Mutating a minibinder against a DinB family protein

The target is a DinB family protein from Taibaiella.

Target sequence: MSGQIQQWQQQIDEVTHNFREEFGTLNAEELNRKPNGSTWSIAENMEHLISVNDSYFPIVEQLKAGSYKTPFLGKSAFFVKFMGNTLLKSVAPDRKKKMKTFPVWEPKNGSVNPDILQAFVKHQGALKKLVAESEPFLQRGTVISSPANRNIVYTLERAFEVIIAHEQRHFNQASEVMDAIFVNQYKYDI

Starting binder sequence: NEREERIDEGLKRIFFQLEGAEEFFLDFLGDDDDDDDDDEEKEERFERFIEKMQKAYRKLEKANK

Structure prediction before any mutation:
Amino acid sequence: MSGQIQQWQQQIDEVTHNFREEFGTLNAEELNRKPNGSTWSIAENMEHLISVNDSYFPIVEQLKAGSYKTPFLGKSAFFVKFMGNTLLKSVAPDRKKKMKTFPVWEPKNGSVNPDILQAFVKHQGALKKLVAESEPFLQRGTVISSPANRNIVYTLERAFEVIIAHEQRHFNQASEVMDAIFVNQYKYDI
Amino acid sequence: NEREERIDEGLKRIFFQLEGAEEFFLDFLGDDDDDDDDDEEKEERFERFIEKMQKAYRKLEKANK
Repeated sequence: MSGQIQQWQQQIDEVTHNFREEFGTLNAEELNRKPNGSTWSIAENMEHLISVNDSYFPIVEQLKAGSYKTPFLGKSAFFVKFMGNTLLKSVAPDRKKKMKTFPVWEPKNGSVNPDILQAFVKHQGALKKLVAESEPFLQRGTVISSPANRNIVYTLERAFEVIIAHEQRHFNQASEVMDAIFVNQYKYDI
Repeated sequence: NEREERIDEGLKRIFFQLEGAEEFFLDFLGDDDDDDDDDEEKEERFERFIEKMQKAYRKLEKANK
């Protein structure tokens, strides 16, 4: 368990490093630039990650307080395993199809945070702490509901696997946005 | 325990016998279909599906007492 937590924290640090390396020299206008009307900006990808990951913090607080209750389907080992495995597949970093997110996790219209990268880096520090604080519940195999829908159930361990894979996926998406922005700029400069 | 395992195996069998259930779950949980107009329909279908599985679970509980 503690080795798994260390591995997850390293993966979080690697994603944080990748975001800083790839996007750290971009100004606020570039971070918020959309390549077209249907594609998120680099900043929106980071805002989305913060929104999704932050929704898990209250769950862990409730677990620590002893007040967390899973819904009825959390009793089914089949559904816990099936839904968790399906969710992990849906966020795979190398999956090429665009992901539709739940409305609660959609970025707001236009990023208003000119320091979104710094906000993301700060968030990543809090996420590493959340992972470490979750050790007792990971050891017990604790089942939770998705923050987006109480009837979607999986283990907290699977939730962290999903969180980490999901961050890699959105880094890949943000990298594609950067390529699209610079390719379009190059085309018009000629 | 064995009772819980029998109930869960029965639930699994019912789930896989429902036409399109696995495909629907893959679509609902994070599929990237770009069909924004159907979100309410998908959510209603998910809720109806959950009700069916809860009802099946209760029947399996009674049958395995």

All structures here come from modelling, and every effect on binding is predicted from them rather than measured.

Problem. In the starting binder, our working design, Ile50 in helix 3 rests against target Leu73 and Asn151. Should we expect Ile50Leu to leave binding intact, or change it?

Solution. Change it, much for the worse: the prediction finds no reliable bound arrangement. Both side chains are hydrophobic and equal in size, so the position of the branch may matter here.

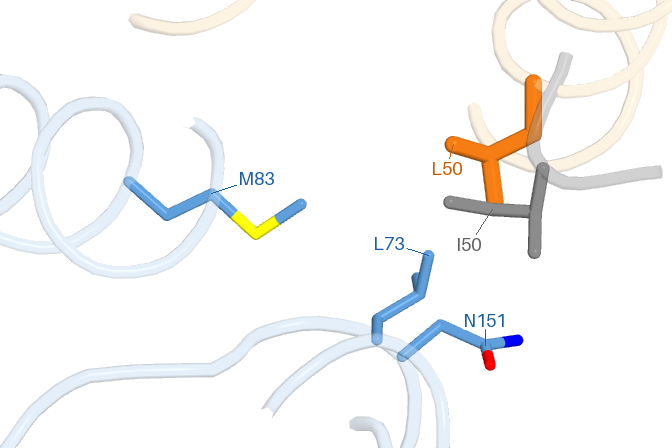
Binder Ile50Leu near target Leu73, Met83 and Asn151, with the old side chain gray, the new one orange and target residues blue. Each close-up shows one of several predicted models, with close polar atoms joined by dashes; the text counts only contacts that most of the models share.

Problem. Binder Phe25 in helix 2 touches target Phe82 and Met83, while Phe46 in helix 3 meets target Asn149, Asn151 and Ile152. After Phe25Leu and Phe46Lys, does the binder attach better?

Solution. No, it is predicted to attach far less well, and its placement becomes uncertain. Losing aromatic surface probably hurts, though neither mutation can be singled out.

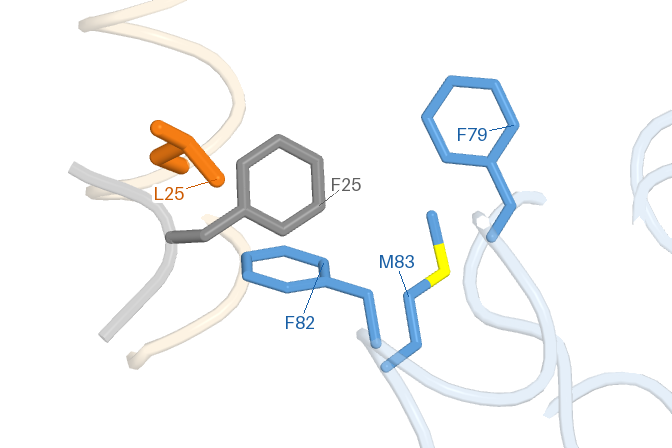
Binder Phe25Leu beside target Phe79, Phe82 and Met83.

Problem. Binder Leu26 touches target Thr86, loop residue Asp32 pairs with target Lys97 and brushes Lys98 and Met99, and Phe46 covers the target's Ile152 patch. How do Leu26Gln, Asp32Glu and Phe46Leu affect recognition?

Solution. Predicted recognition suffers badly, with no dependable complex. Both mutants lacking Phe46 fare poorly, which suggests its ring matters, but each carries other mutations.

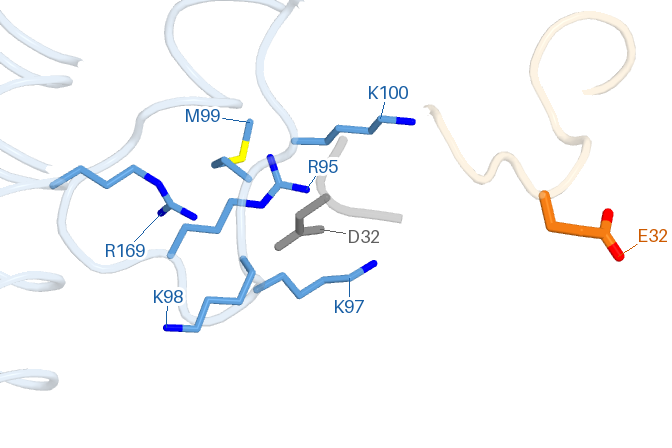
Binder Asp32Glu with target residues including Arg95, Lys97, Lys98 and Lys100.

Problem. Binder Lys12 in helix 1 lies against target Phe78. If we introduce Lys12Ile, should the binder improve?

Solution. No, expect a steep decline, with no trustworthy fit. The contacts do not explain this, although lysine's flexible chain may lie along the ring more easily than a branched one.

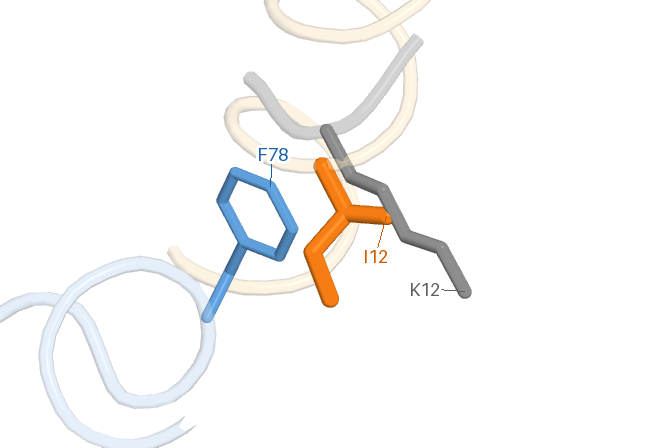
Binder Lys12Ile beside target Phe78.

Problem. Binder Leu11 in helix 1 touches target Phe79, and Asp39 in helix 3 forms a salt bridge with target Lys100. Do Leu11Phe and Asp39Glu preserve binding or alter it?

Solution. They alter it for the better in the prediction, and both enter the working design. Phe11 reaches target Leu73, Ser76, Phe78 and Phe79. Glu39 keeps the salt bridge, though it sits near the like-charged target Glu106. Binder Phe25 and Ile50 now touch Phe79, while Met53 loses it. Fuller hydrophobic packing is a plausible cause, but the two mutations are not separated.

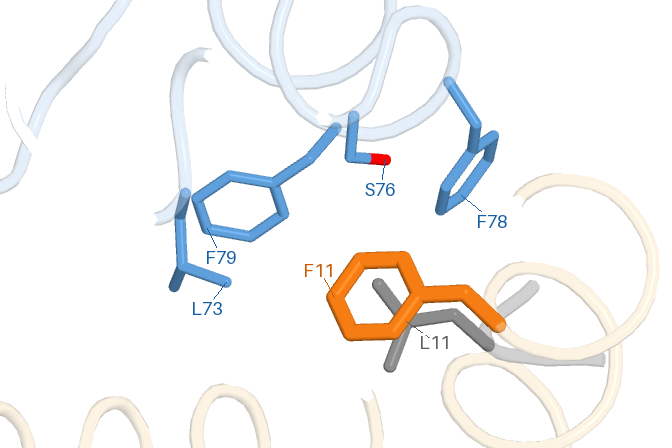
Binder Leu11Phe among target Leu73, Ser76, Phe78 and Phe79.

Problem. Binder Asp8 in helix 1 hydrogen-bonds to target Ser76 and the backbone of Ala77 and Phe78. Glu61 in helix 3 pairs with target Lys75. Is attachment stronger after Asp8Ser and Glu61Trp?

Solution. No, it is predicted to be far weaker, with no settled binding mode. Serine is probably a poor substitute for a carboxylate holding backbone NH groups, and tryptophan cannot form the salt bridge. Either loss could be responsible.

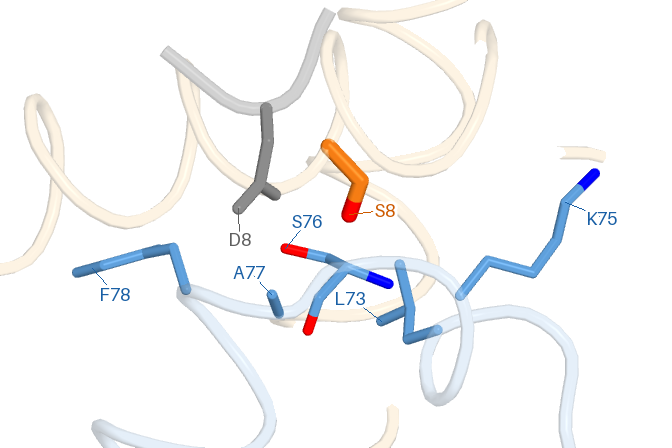
Binder Asp8Ser near target Leu73, Lys75, Ser76, Ala77 and Phe78.

Problem. In the binder's loop, Gly30 and Asp31 only graze the target stretch around Met99, while Glu39 pairs with target Lys100. What do Gly30Ala, Asp31Tyr and Glu39Leu do to recognition?

Solution. Modelled recognition suffers. Ala30 touches target Met99, Tyr31 makes a backbone hydrogen bond with Lys100, and Leu39 meets Pro103. These gains apparently fail to offset the loss of the salt bridge and of negative charge beside a lysine-rich loop.

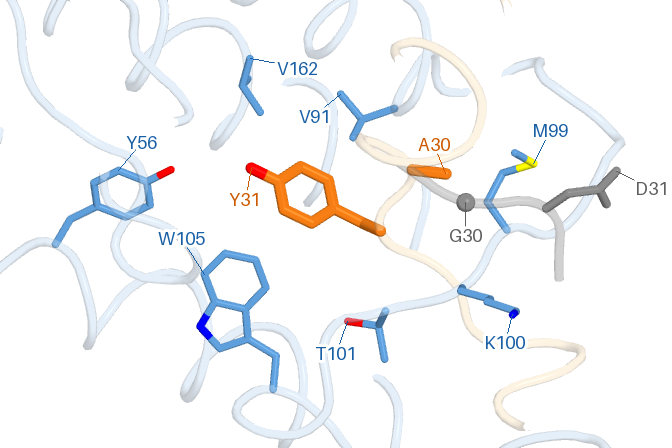
Binder Asp31Tyr and Gly30Ala with target residues including Val91, Met99, Lys100 and Trp105.

Problem. Binder Phe28 in helix 2 sits against target Phe102 and Ile152. Would Phe28Tyr improve the binder?

Solution. Yes, improvement is expected, and Tyr28 joins the working design. The ring keeps Phe102 but leaves Ile152, and its hydroxyl can hydrogen-bond to target Asn149. Binder Leu26 also gains contact with target Phe82, and Leu29 with Met83. Tyrosine probably suits this border between hydrophobic and polar surface.

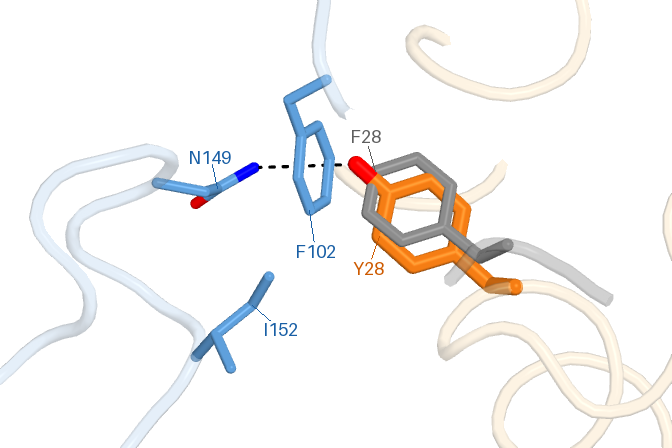
Binder Phe28Tyr beside target Phe102, Asn149 and Ile152.

Problem. Binder Leu26 in helix 2 now touches target Phe82 and Thr86. Should Leu26Arg leave binding as it is?

Solution. No, predicted binding becomes much worse, and no credible complex emerges. A long, positive side chain may be unwelcome on a target face already rich in lysine and arginine.

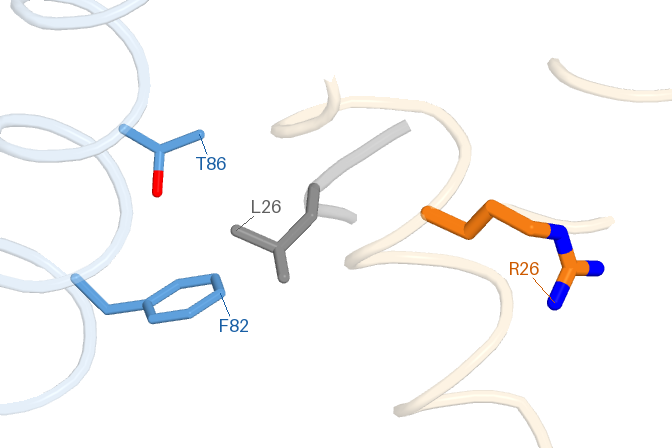
Binder Leu26Arg beside target Phe82 and Thr86.

Problem. In the binder's loop, Leu29 touches target Met83, Thr86 and Ile152, Gly30 hydrogen-bonds through its backbone to target Arg95, and Asp33 skims target Lys98. Does the binder hold on better with Leu29Phe, Gly30Thr and Asp33Glu?

Solution. Yes, it is predicted to attach better, and all three are carried forward. Phe29 keeps leucine's partners, adds target Leu87 and forms a backbone hydrogen bond with Lys100. Thr30 hydrogen-bonds to Arg95 and touches Lys97, while the longer Glu33 makes a salt bridge with Lys98. Binder Asp31 also gains a backbone bond to Lys98, though Leu26 leaves Thr86. Packing and charge pairing may both contribute.

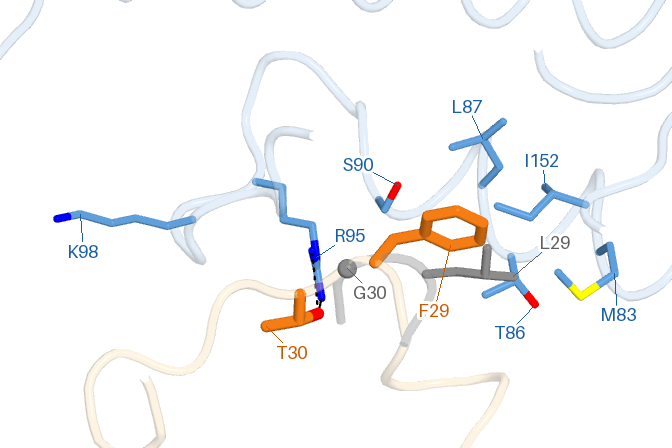
Binder Leu29Phe and Gly30Thr among target Met83, Thr86, Leu87, Ser90, Arg95, Lys98 and Ile152.

Problem. Binder Gln54 in helix 3 lies against target Phe72 and Leu73. How does Gln54Lys affect recognition?

Solution. Computed recognition looks essentially the same, so Gln54 stays. Lysine keeps both contacts and hydrogen-bonds to target Asn151, but binder Phe11 and Met53 lose touch with Leu73. The gain and losses may cancel.

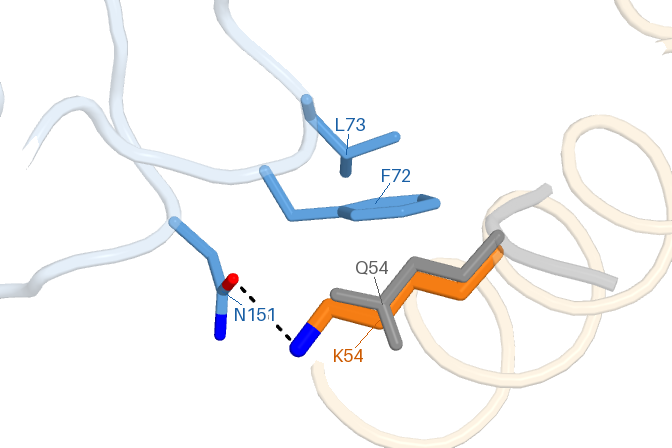
Binder Gln54Lys near target Phe72, Leu73 and Asn151.

Problem. In helix 3, binder Lys42 sits near the like-charged target Lys100, and Glu47 lightly brushes target Asn149 and Asn151. Should we expect improvement from Lys42Tyr and Glu47Thr?

Solution. No, expect a large decline. Neither new residue makes lasting contact with the target, and binder Asp8, Phe11 and Leu26 slip away from target Ala77, Leu73 and Phe82, respectively. The local contacts do not explain this, but these distant losses hint at a shift in the binder's helices.

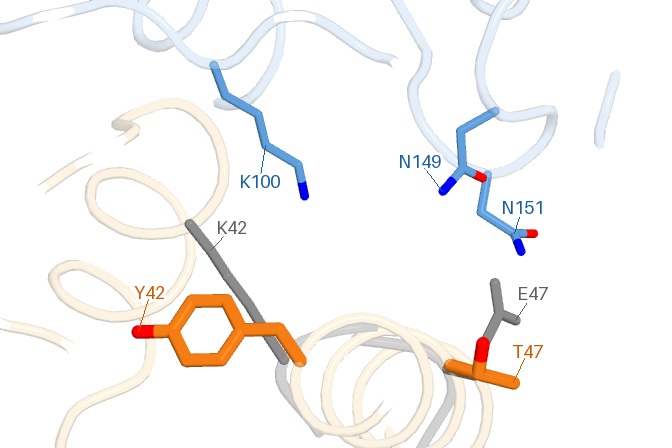
Binder Glu47Thr and Lys42Tyr near target Lys100, Asn149 and Asn151.

Problem. Binder Glu22 in helix 2 touches target Phe82, Phe29 nestles among target Met83, Thr86, Leu87 and Ile152, and Met53 in helix 3 meets target Leu73 and Phe79. Do Glu22Asp, Phe29Arg and Met53Ile leave binding intact?

Solution. No, the prediction is far worse and gives no reliable placement. Putting a charge into a largely hydrophobic site makes Phe29Arg the natural suspect, though it is not tested alone.

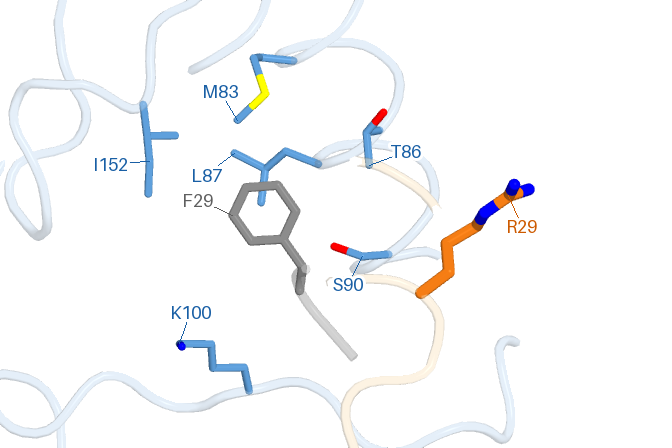
Binder Phe29Arg among target Met83, Thr86, Leu87, Ser90, Lys100 and Ile152.

Problem. Binder Leu26 rests on target Phe82, and Met53 on target Leu73 and Phe79. Does the binder attach better after Leu26Glu and Met53Leu?

Solution. No, predicted attachment is about as before, and neither is kept. Glu26 only grazes target Thr86, while Leu53 retains Phe79 alone. The contacts given up appear dispensable.

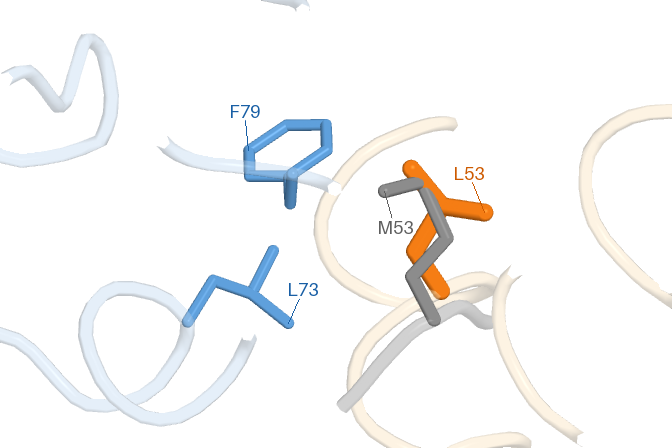
Binder Met53Leu beside target Leu73 and Phe79.

Problem. Starting again from binder Leu26 against target Phe82, what does Leu26Glu alone do to recognition?

Solution. Modelled recognition is essentially unchanged, and Leu26 stays. Glutamate still touches Phe82. The position evidently need not be hydrophobic, so arginine's earlier decline more likely reflects its positive charge or length.

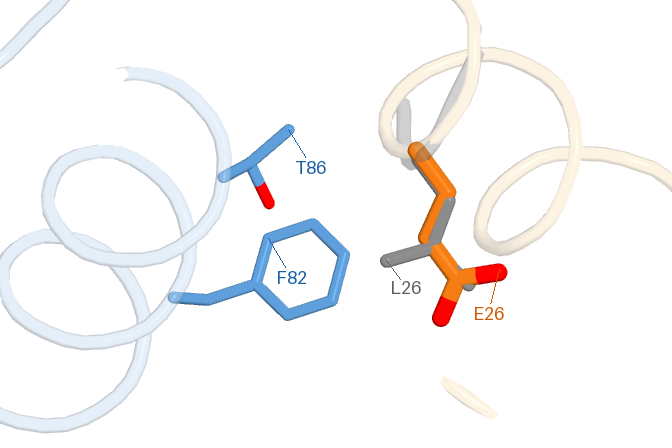
Binder Leu26Glu beside target Phe82 and Thr86.

Problem. Binder Phe16 in helix 1 touches target Phe78, while Arg48 in helix 3 has no persistent target partner. Would Phe16Tyr and Arg48Glu improve the binder?

Solution. No meaningful change is expected, and neither is adopted. Tyr16 keeps a ring against Phe78 and Glu48 stays clear of the target, which probably explains the tolerance.

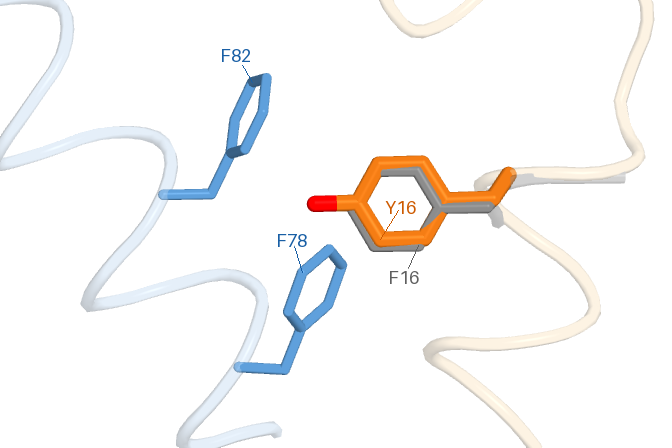
Binder Phe16Tyr near target Phe78 and Phe82.

The best design overall carries Leu11Phe, Phe28Tyr, Leu29Phe, Gly30Thr, Asp33Glu and Asp39Glu. It is predicted to bind far better than the starting binder, with a confidently modelled interface.

Final binder sequence: NEREERIDEGFKRIFFQLEGAEEFFLDYFTDDEDDDDDEEEKEERFERFIEKMQKAYRKLEKANK

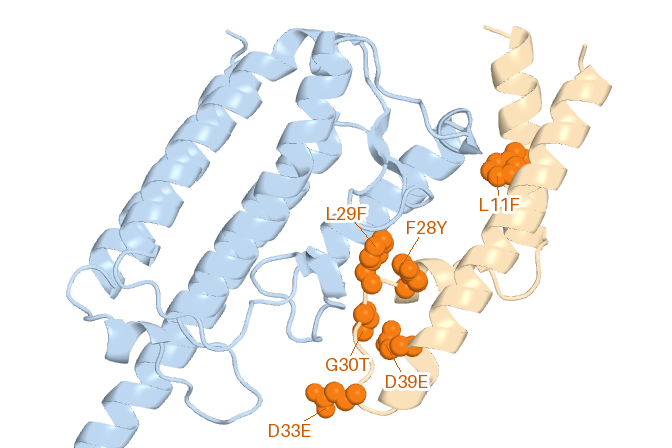
The final complex, with the target pale blue, the binder pale orange and side chains that differ from the start as orange spheres.

The predictions favor broad hydrophobic coverage of target Leu73, Phe78, Phe79, Phe82, Met83, Leu87 and Ile152, supplied by aromatic rings at binder positions 11, 15, 25, 29 and 46 and by isoleucine at 50. They prefer tyrosine at binder position 28 beside target Phe102, although its hydrogen bond to Asn149 is absent from the final model.

Around this core, the favored design holds target Ser76 and the neighboring backbone with Asp8, and Arg95 with Thr30. Acidic binder residues meet the target's lysines: Glu33 with Lys98, Glu39 and Glu43 with Lys100, and Glu61 with Lys75. Binder positions 16, 48, 53 and 54 tolerate some substitution, and 26 accepts glutamate.

The predictions argue against Ile50Leu, Lys12Ile and Leu26Arg individually. On weaker evidence from combined mutations, they also discourage replacing the core rings with smaller or charged side chains, removing the acids at the interface, and changing Lys42 and Glu47 together.